User: My nanobody is modelled on a mostly helical surface of an ABM domain-containing protein from Streptomycetaceae.

Target: MIGVLVTFTQNEKFDRSTLAGIASELRGPFEGMAGLRFKSFMLDEDGVQARNFYVWDDEEKGRSFFTKELVDKVTGVYGVPPTIEYLDIVGFVDNSGT

Starting binder: QLQLQESGPGLVKPSETLSLTCTVSGGSTSTKLYRDGWIRQPPGKGLEWIGHIHFLGITKYNPSLENRVTISVDTSKNQFSLKLSSVTAADTAVYYCARGRSSDRDYGAFDYRGQGTLVTVSS

Folding the sequences together gives this model.
Amino acid sequence: MIGVLVTFTQNEKFDRSTLAGIASELRGPFEGMAGLRFKSFMLDEDGVQARNFYVWDDEEKGRSFFTKELVDKVTGVYGVPPTIEYLDIVGFVDNSGT
Amino acid sequence: QLQLQESGPGLVKPSETLSLTCTVSGGSTSTKLYRDGWIRQPPGKGLEWIGHIHFLGITKYNPSLENRVTISVDTSKNQFSLKLSSVTAADTAVYYCARGRSSDRDYGAFDYRGQGTLVTVSS
């Protein structure tokens, strides 16, 4: 199980409703995606970072998903290129079934 | 005005690959995130969703067809394509290319559709 944190940083604050619109437009491809446990579209407290967190059950898919083509396309959507961090998940608690 | 136009052979032999191209032209809707896809209507039957490719390059296919279908994009030509392998007479239909919103949960719902092209599978 691998976590992937994709961060878009800009000098000005992101508009929250604009980010919610982006999340609404991009949700469909990830709904029902095999190997993806969940994805969260997030905004930091300072408002200058949009941070999208992925949890992948399929580690190979999670590591290979972020191709140059995908990165270029999301760069166009957010207006800035992302940074990508790969995080080994050493423990996971899931209360969604309780 | 956004326009979609199907092109490709109208006659395909059994066991061969059906190959269609959709050319997208015109319009001022380039700022919206969308999915490009294919639907078909067999004679005397309803519309059937084949599949689509999202702006991010992620594909979804009708489970009944997914082992035979490939949808791809050529952004340099404003085109997307359908390949359906190993065709039989059951694949005879009017084929439509289409564009819908990325957010639509009804995969067969599209905002824009081509005129359609009849593809006959016959020896």
């Amino acid at each position: 199980m691998i976590g992937v944190l994709v961060t878009f940083t800009q000098n000005e604050k992101f508009d929250r409703s604009t980010l919610a619109g982006i999340a609404s437009e991009l949700r469909g491809p990830f709904e029902g995606m095999a190997g993806l446990r969940f994805k969260s579209f997030m905004l930091d407290e300072d408002g200058v970072q949009a941070r999208n967190f992925y949890v992948w059950d399929d580690e190979e898919k999670g590591r290979s998903f972020f191709t140059k083509e995908l990165v270029d396309k999301v760069t166009g959507v957010y207006g800035v290129p992302p940074t990508i961090e790969y995080l080994d998940i050493v423990g996971f608690v899931d209360n969604s079934g309780t | 005005q956004l326009q979609l136009q199907e092109s490709g052979p109208g006659l395909v032999k059994p066991s061969e690959t059906l190959s269609l191209t959709c050319t997208v032209s015109g319009g001022s809707t380039s700022t919206k995130l969308y999915r490009d896809g294919w639907i078909r209507q067999p004679p005397g039957k309803g519309l059937e969703w084949i599949g689509h490719i999202h702006f991010l390059g992620i594909t979804k296919y009708n489970p009944s067809l997914e082992n035979r279908v490939t949808i791809s994009v050529d952004t340099s030509k404003n085109q997307f394509s359908l390949k359906l392998s190993s065709v039989t007479a059951a694949d005879t239909a009017v084929y439509y290319c289409a564009r819908g919103r990325s957010s639509d949960r009804d995969y067969g719902a599209f905002d824009y559709r081509g005129q359609g092209t009849l593809v006959t599978v016959s020896s």

What is that surface like?

Reply: It has a hydrophobic patch, including target Leu26, Pro29, Phe30, Phe65 and Val77, alongside charged Glu25, Arg27, Glu31 and Lys73. Numbering is sequential along each chain, not by an antibody scheme. All structures and binding effects here are computed, and would need experiments to confirm them.

User: Binder Phe55 lies against target Lys73 and Val77, with a backbone hydrogen bond to Lys73, while binder Ser102 bonds to target Glu25's backbone. Does F55W/S102H make a better or worse binder?

Reply: A far worse one, by prediction, with no reliable pose. Both side chains grow, so crowding is plausible at either site. The starting design remains the parent, the one each variant is made from and compared with.

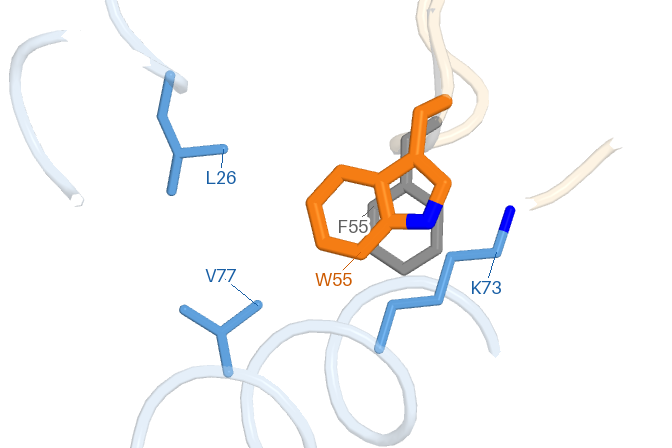
F55W beside target Leu26, Lys73 and Val77, with the old side chain gray, the new one orange and target residues blue. The close-ups each come from a single predicted structure, whose polar contacts are dashed; only those that persist from model to model count as bonds in the text.

User: In CDR1, Leu33 touches target Glu25 and Leu26. Does L33I strengthen binding?

Reply: Yes, stronger binding is predicted, and this becomes the parent. Ile33 keeps both contacts and adds target Val77, while binder His54 gains target Leu26. The different branching probably fits this patch more closely.

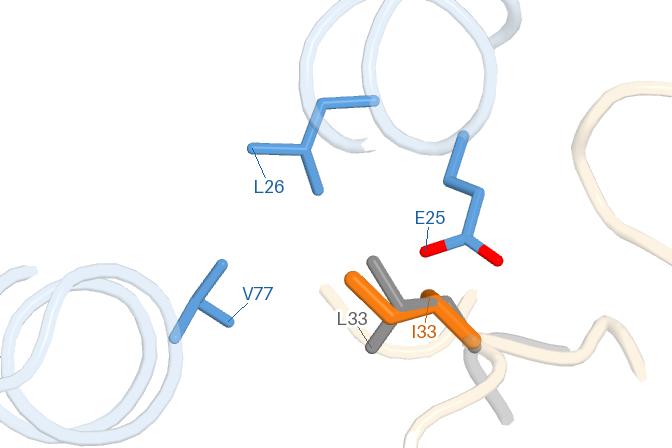
L33I beside target Glu25, Leu26 and Val77.

User: Lys32 and Asp36, also in CDR1, make no steady target contact. Would I regret ordering K32S/D36W?

Reply: No, predicted binding improves, so both carry forward. Ser32 hydrogen-bonds to target Glu25, while Trp36 has no lasting contact. Binder Ser103 gains a backbone hydrogen bond to target Arg27, and binder Tyr107 bonds to target Gly28 and Glu31, though binder Ile33 loses its packing. The loops seem to resettle, and either substitution could be responsible.

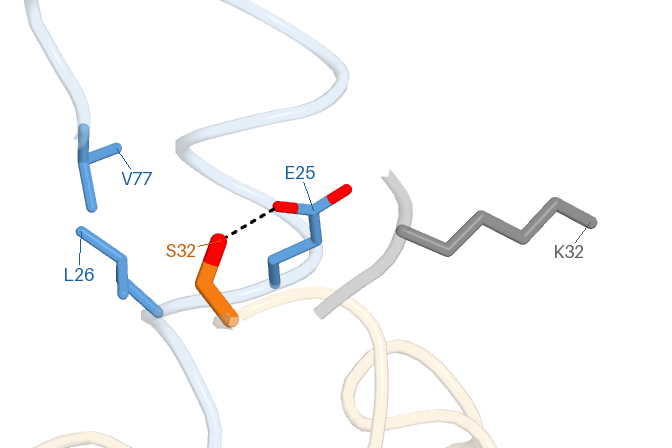
K32S beside target Glu25, Leu26 and Val77, with the old binder overlaid on the new pose.

User: In CDR3, Arg105 rests against the like-charged target Arg27 and forms a salt bridge with target Glu31. Is R105K better, worse or the same?

Reply: Worse in the model, so the parent stays. Lysine remains beside Arg27 but loses the salt bridge. Its shorter reach probably leaves the repulsion without the compensating attraction.

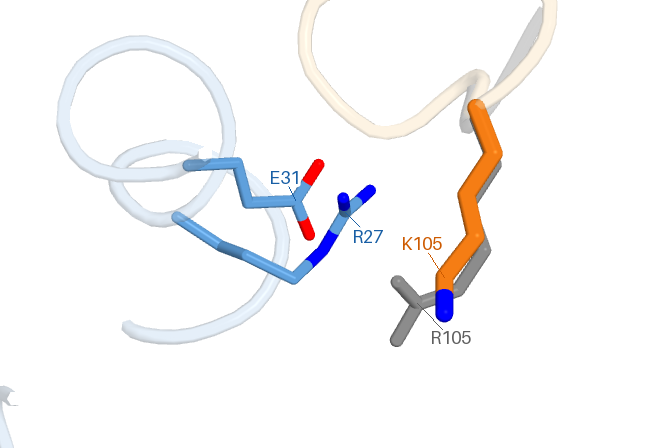
R105K beside target Arg27 and Glu31.

User: Ile58 in CDR2 touches target Pro29 and Phe65. Ser103 in CDR3 touches target Ser24 and has its backbone bond to Arg27. How would you assess I58F/S103I?

Reply: It is predicted to be a better binder, and becomes the parent. Phe58 keeps the same partners, and Ile103 adds packing on target Glu25. Binder Lys60 loses contact with target Pro29, and binder Tyr107 its bond to target Gly28. More buried nonpolar surface may outweigh those losses, though the credit cannot be divided.

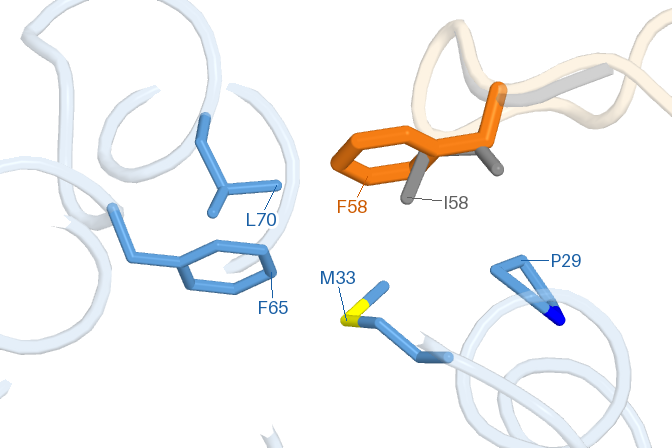
I58F beside target Pro29, Met33, Phe65 and Leu70.

User: Does F58I/I103Y, replacing the binder's contacts with target Pro29, Phe65, Ser24, Glu25 and Arg27, bind more strongly than the parent?

Reply: No, predicted binding weakens greatly, and no dependable pose emerges. The previous parent differs from this design only by having serine at 103, which points to tyrosine, perhaps too bulky there.

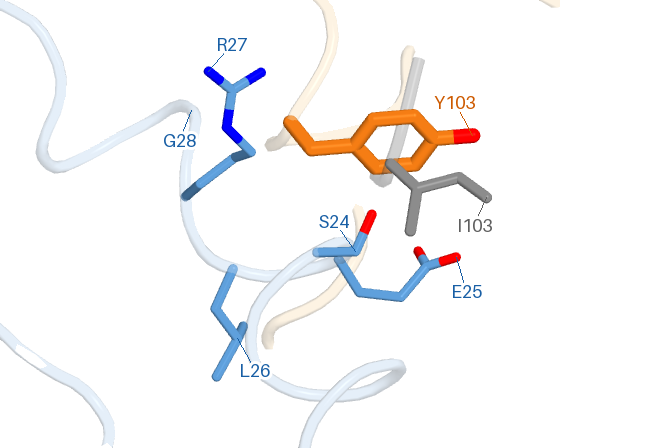
I103Y beside target Ser24, Glu25 and Arg27.

User: Binder Ser32 hydrogen-bonds to target Glu25, and binder Ile103 covers target Ser24 and Glu25. Is S32I/I103S an order I'd regret?

Reply: Probably; modelled binding gets much worse. Ile32 touches target Ile22, Glu25, Leu26 and Val77, while Ser103 keeps only its backbone bond. Binder Arg101 gains a salt bridge to target Glu25, but binder His54 loses target Glu25 and Leu26, and binder Phe55 loses target Val77. The new contacts may displace more valuable ones.

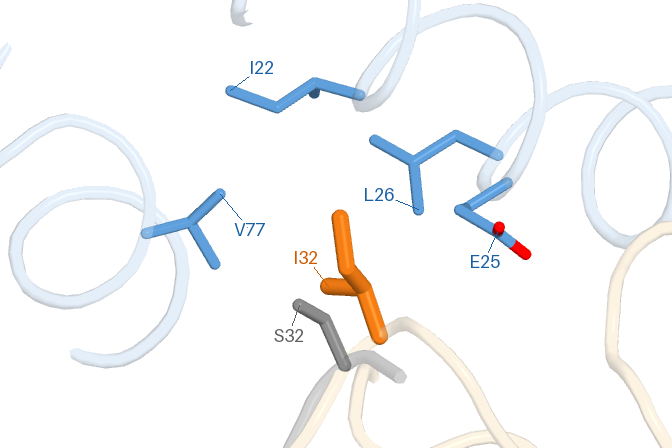
S32I beside target Ile22, Glu25, Leu26 and Val77.

User: Binder Ile33 only grazes target Glu25 in the parent. Is I33H better, worse or the same?

Reply: About the same by prediction, so Ile33 stays. His33 rests on Glu25 and hydrogen-bonds to it, which may merely repay the cost of stripping water from both polar groups.

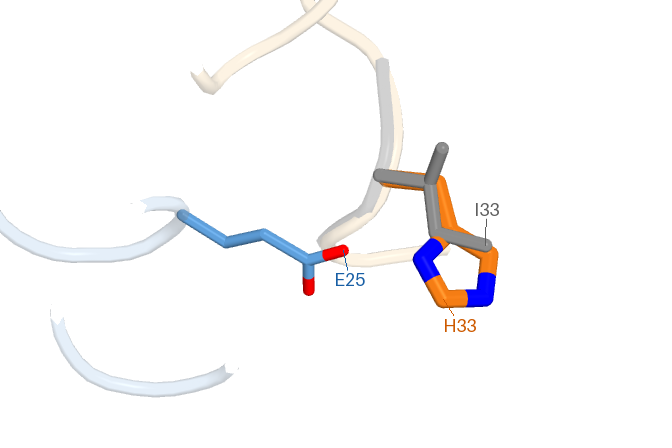
I33H beside target Glu25.

User: Binder Gly57 brushes target Lys73, and binder Ile103 meets target Ser24, Glu25 and Arg27. Does G57R/I103T make the binder better or worse?

Reply: Far worse in the prediction, without a trustworthy pose. Arginine could strain the loop or repel Lys73, and threonine offers less nonpolar surface; either might contribute.

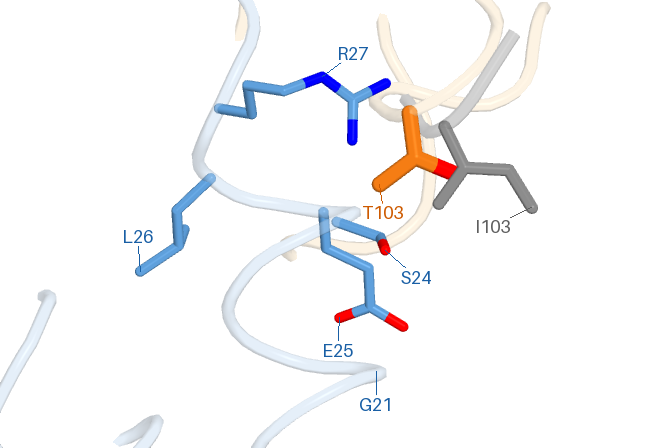
I103T, overlaid on the parent's pose, beside target Ser24, Glu25 and Arg27.

User: Binder Phe58 sits on target Pro29 and Phe65, and binder Ser102 on target Glu25. Does F58R/S102T give stronger binding?

Reply: No, binding is expected to weaken sharply, and the binder's placement is uncertain. A charge on the hydrophobic patch is a likely cost, though threonine's extra methyl could also interfere.

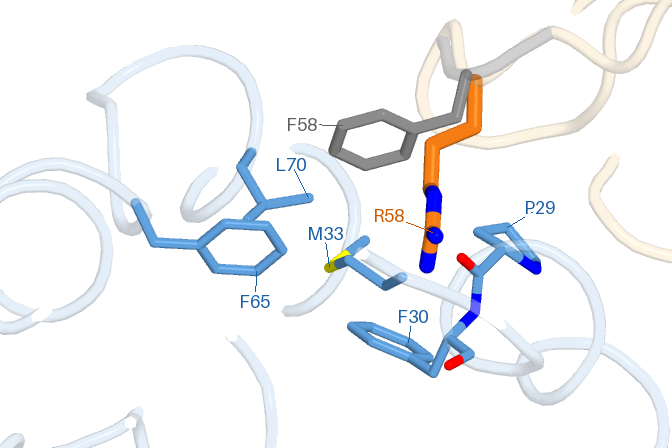
F58R, overlaid on the parent's pose, beside target Pro29, Phe30 and Phe65.

User: Binder Ile33 skims target Glu25. Binder His54 bonds to that glutamate's backbone and touches target Leu26 and Pro29. Would I regret I33N/H54T?

Reply: Probably; predicted binding is far worse, with no settled pose. Position 33 tolerates polar histidine, so I suspect Thr54 is too short to keep those contacts, but neither substitution is tested alone.

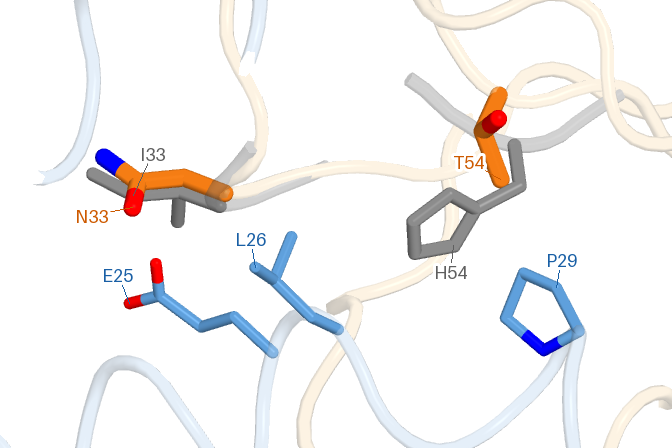
I33N/H54T, overlaid on the parent's pose, beside target Glu25, Leu26 and Pro29.

User: Binder Phe55 contacts target Lys73 and Val77, and binder Arg105 contacts target Arg27 and Glu31. How does F55Q/R105Y compare with the parent?

Reply: Much worse, as computed, and no convincing complex forms. Giving up both aromatic packing at 55 and the salt bridge at 105 could explain that.

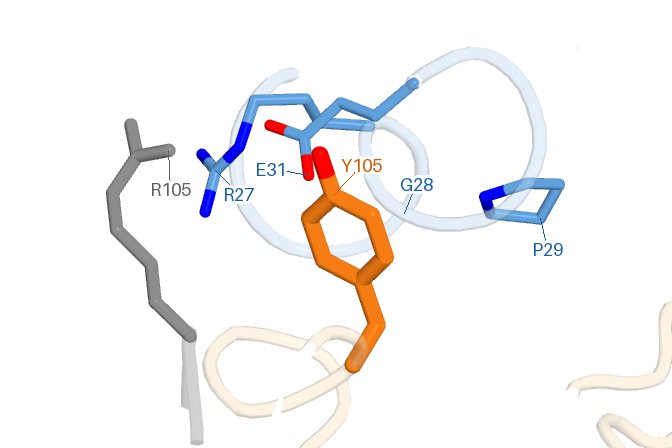
R105Y, overlaid on the parent's pose, beside target Arg27, Gly28, Pro29 and Glu31.

User: Binder Arg105 pairs with target Glu31, while binder Tyr107 only lightly meets target Gly28 and Glu31. Is R105L/Y107Q a better or worse binder?

Reply: A far worse one in the model, which cannot place it reliably. Leucine cannot form the salt bridge, and losing the tyrosine ring may matter too.

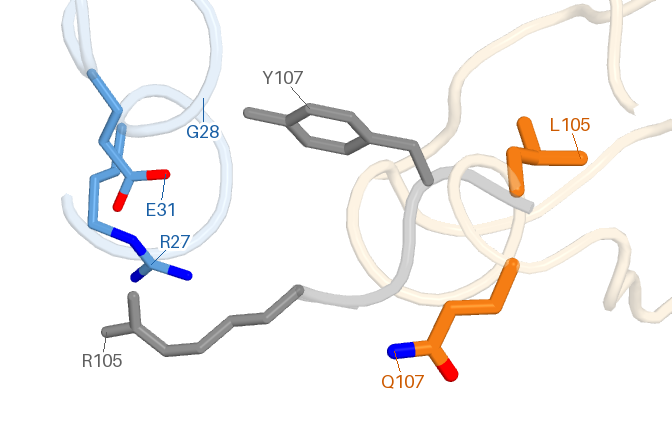
R105L/Y107Q, overlaid on the parent's pose, beside target Arg27, Gly28 and Glu31.

User: Binder Phe58 covers target Pro29 and Phe65, and binder Ile103 covers target Ser24 and Glu25. Does F58M/I103N tighten binding?

Reply: No, predicted binding weakens. Met58 keeps target Pro29 but trades Phe65 for Phe30 and Met33. Asn103 keeps the backbone bond and hydrogen-bonds to target Ser24 in place of packing. Despite some new packing elsewhere, binder Ser32 and His54 lose their hydrogen bonds to target Glu25, suggesting a poorer overall fit.

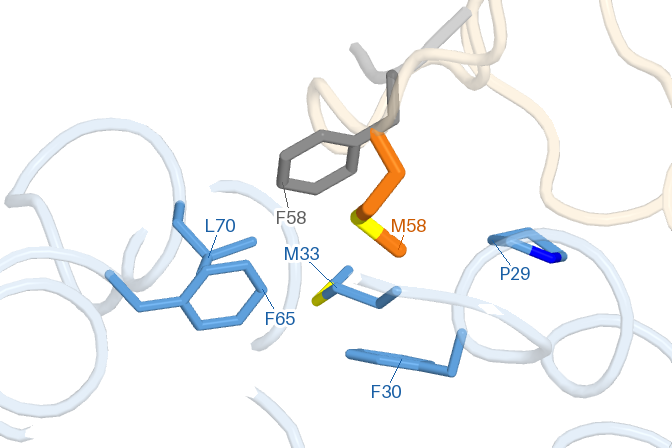
F58M beside target Pro29, Phe30, Met33 and Phe65.

User: Binder Phe55 leans on target Lys73 and Val77, and binder Ser102 on target Glu25. Would ordering F55E/S102H be cause for regret?

Reply: Probably; computed binding is far worse, with no credible pose. Glutamate might pair with Lys73 but suits Val77 poorly. Both designs containing His102 fare badly, so the histidine could equally be responsible.

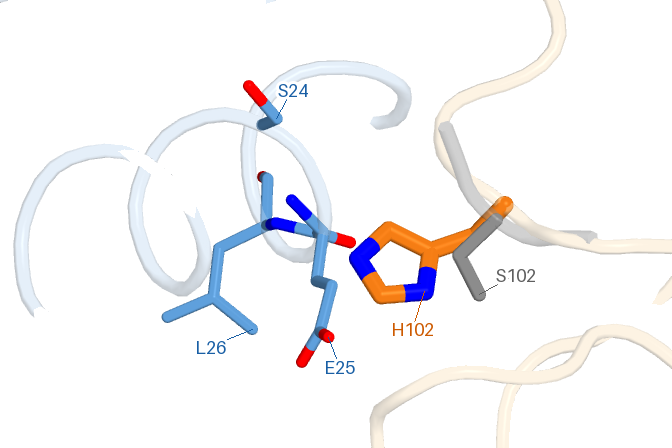
S102H, overlaid on the parent's pose, beside target Ser24, Glu25 and Leu26.

User: Binder Tyr107 makes glancing contact with target Gly28 and Glu31. Is Y107S better, worse or the same as the parent?

Reply: Far worse by prediction, and the pose is unreliable. Such slight contacts don't explain the loss; the ring may support the shape of CDR3.

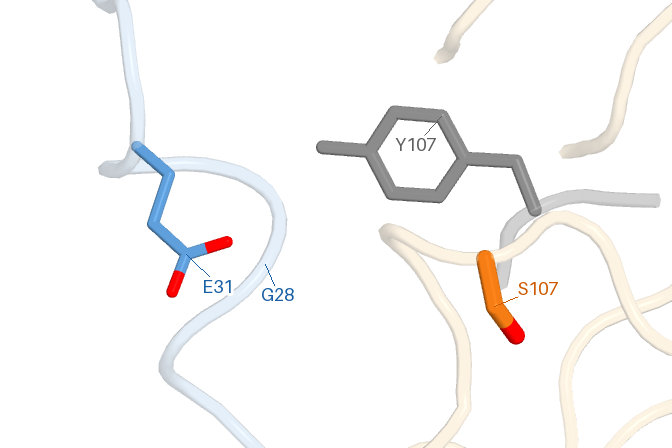
Y107S, overlaid on the parent's pose, beside target Gly28 and Glu31.

User: Which design ranks highest overall?

Reply: K32S/L33I/D36W/I58F/S103I, predicted to bind far better than the starting design, with a confidently modelled interface.

Its sequence: QLQLQESGPGLVKPSETLSLTCTVSGGSTSTSIYRWGWIRQPPGKGLEWIGHIHFLGFTKYNPSLENRVTISVDTSKNQFSLKLSSVTAADTAVYYCARGRSIDRDYGAFDYRGQGTLVTVSS

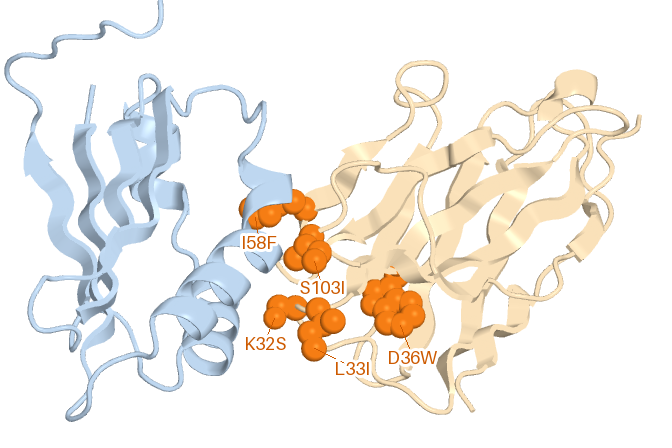
The whole final complex, with the target pale blue, the binder pale orange and side chains that differ from the start as orange spheres.

User: What does this target want from a binder?

Reply: The predictions favor aromatic and nonpolar CDR2 side chains over the hydrophobic patch: binder His54 on target Leu26 and Pro29, Phe55 on target Lys73 and Val77, Leu56 on target Leu26, Phe30 and Leu70, and Phe58 on target Pro29 and Phe65.

Around that core, the favored binder has small serines at 32 and 102 against target Glu25, nonpolar Ile103 across target Ser24 and Glu25, Lys60 bonding to the backbone of target Gly28 and Glu31, and Arg105 reaching target Glu31. Binder position 33 accepts isoleucine or histidine.

The predictions argue most directly against lysine at binder position 105, serine in place of Tyr107, and bulky tyrosine at 103. Polar or charged replacements for Phe55 and Phe58, a shorter residue at 54, and larger ones at 32, 57 or 102 also look unfavorable, though that evidence comes from paired substitutions.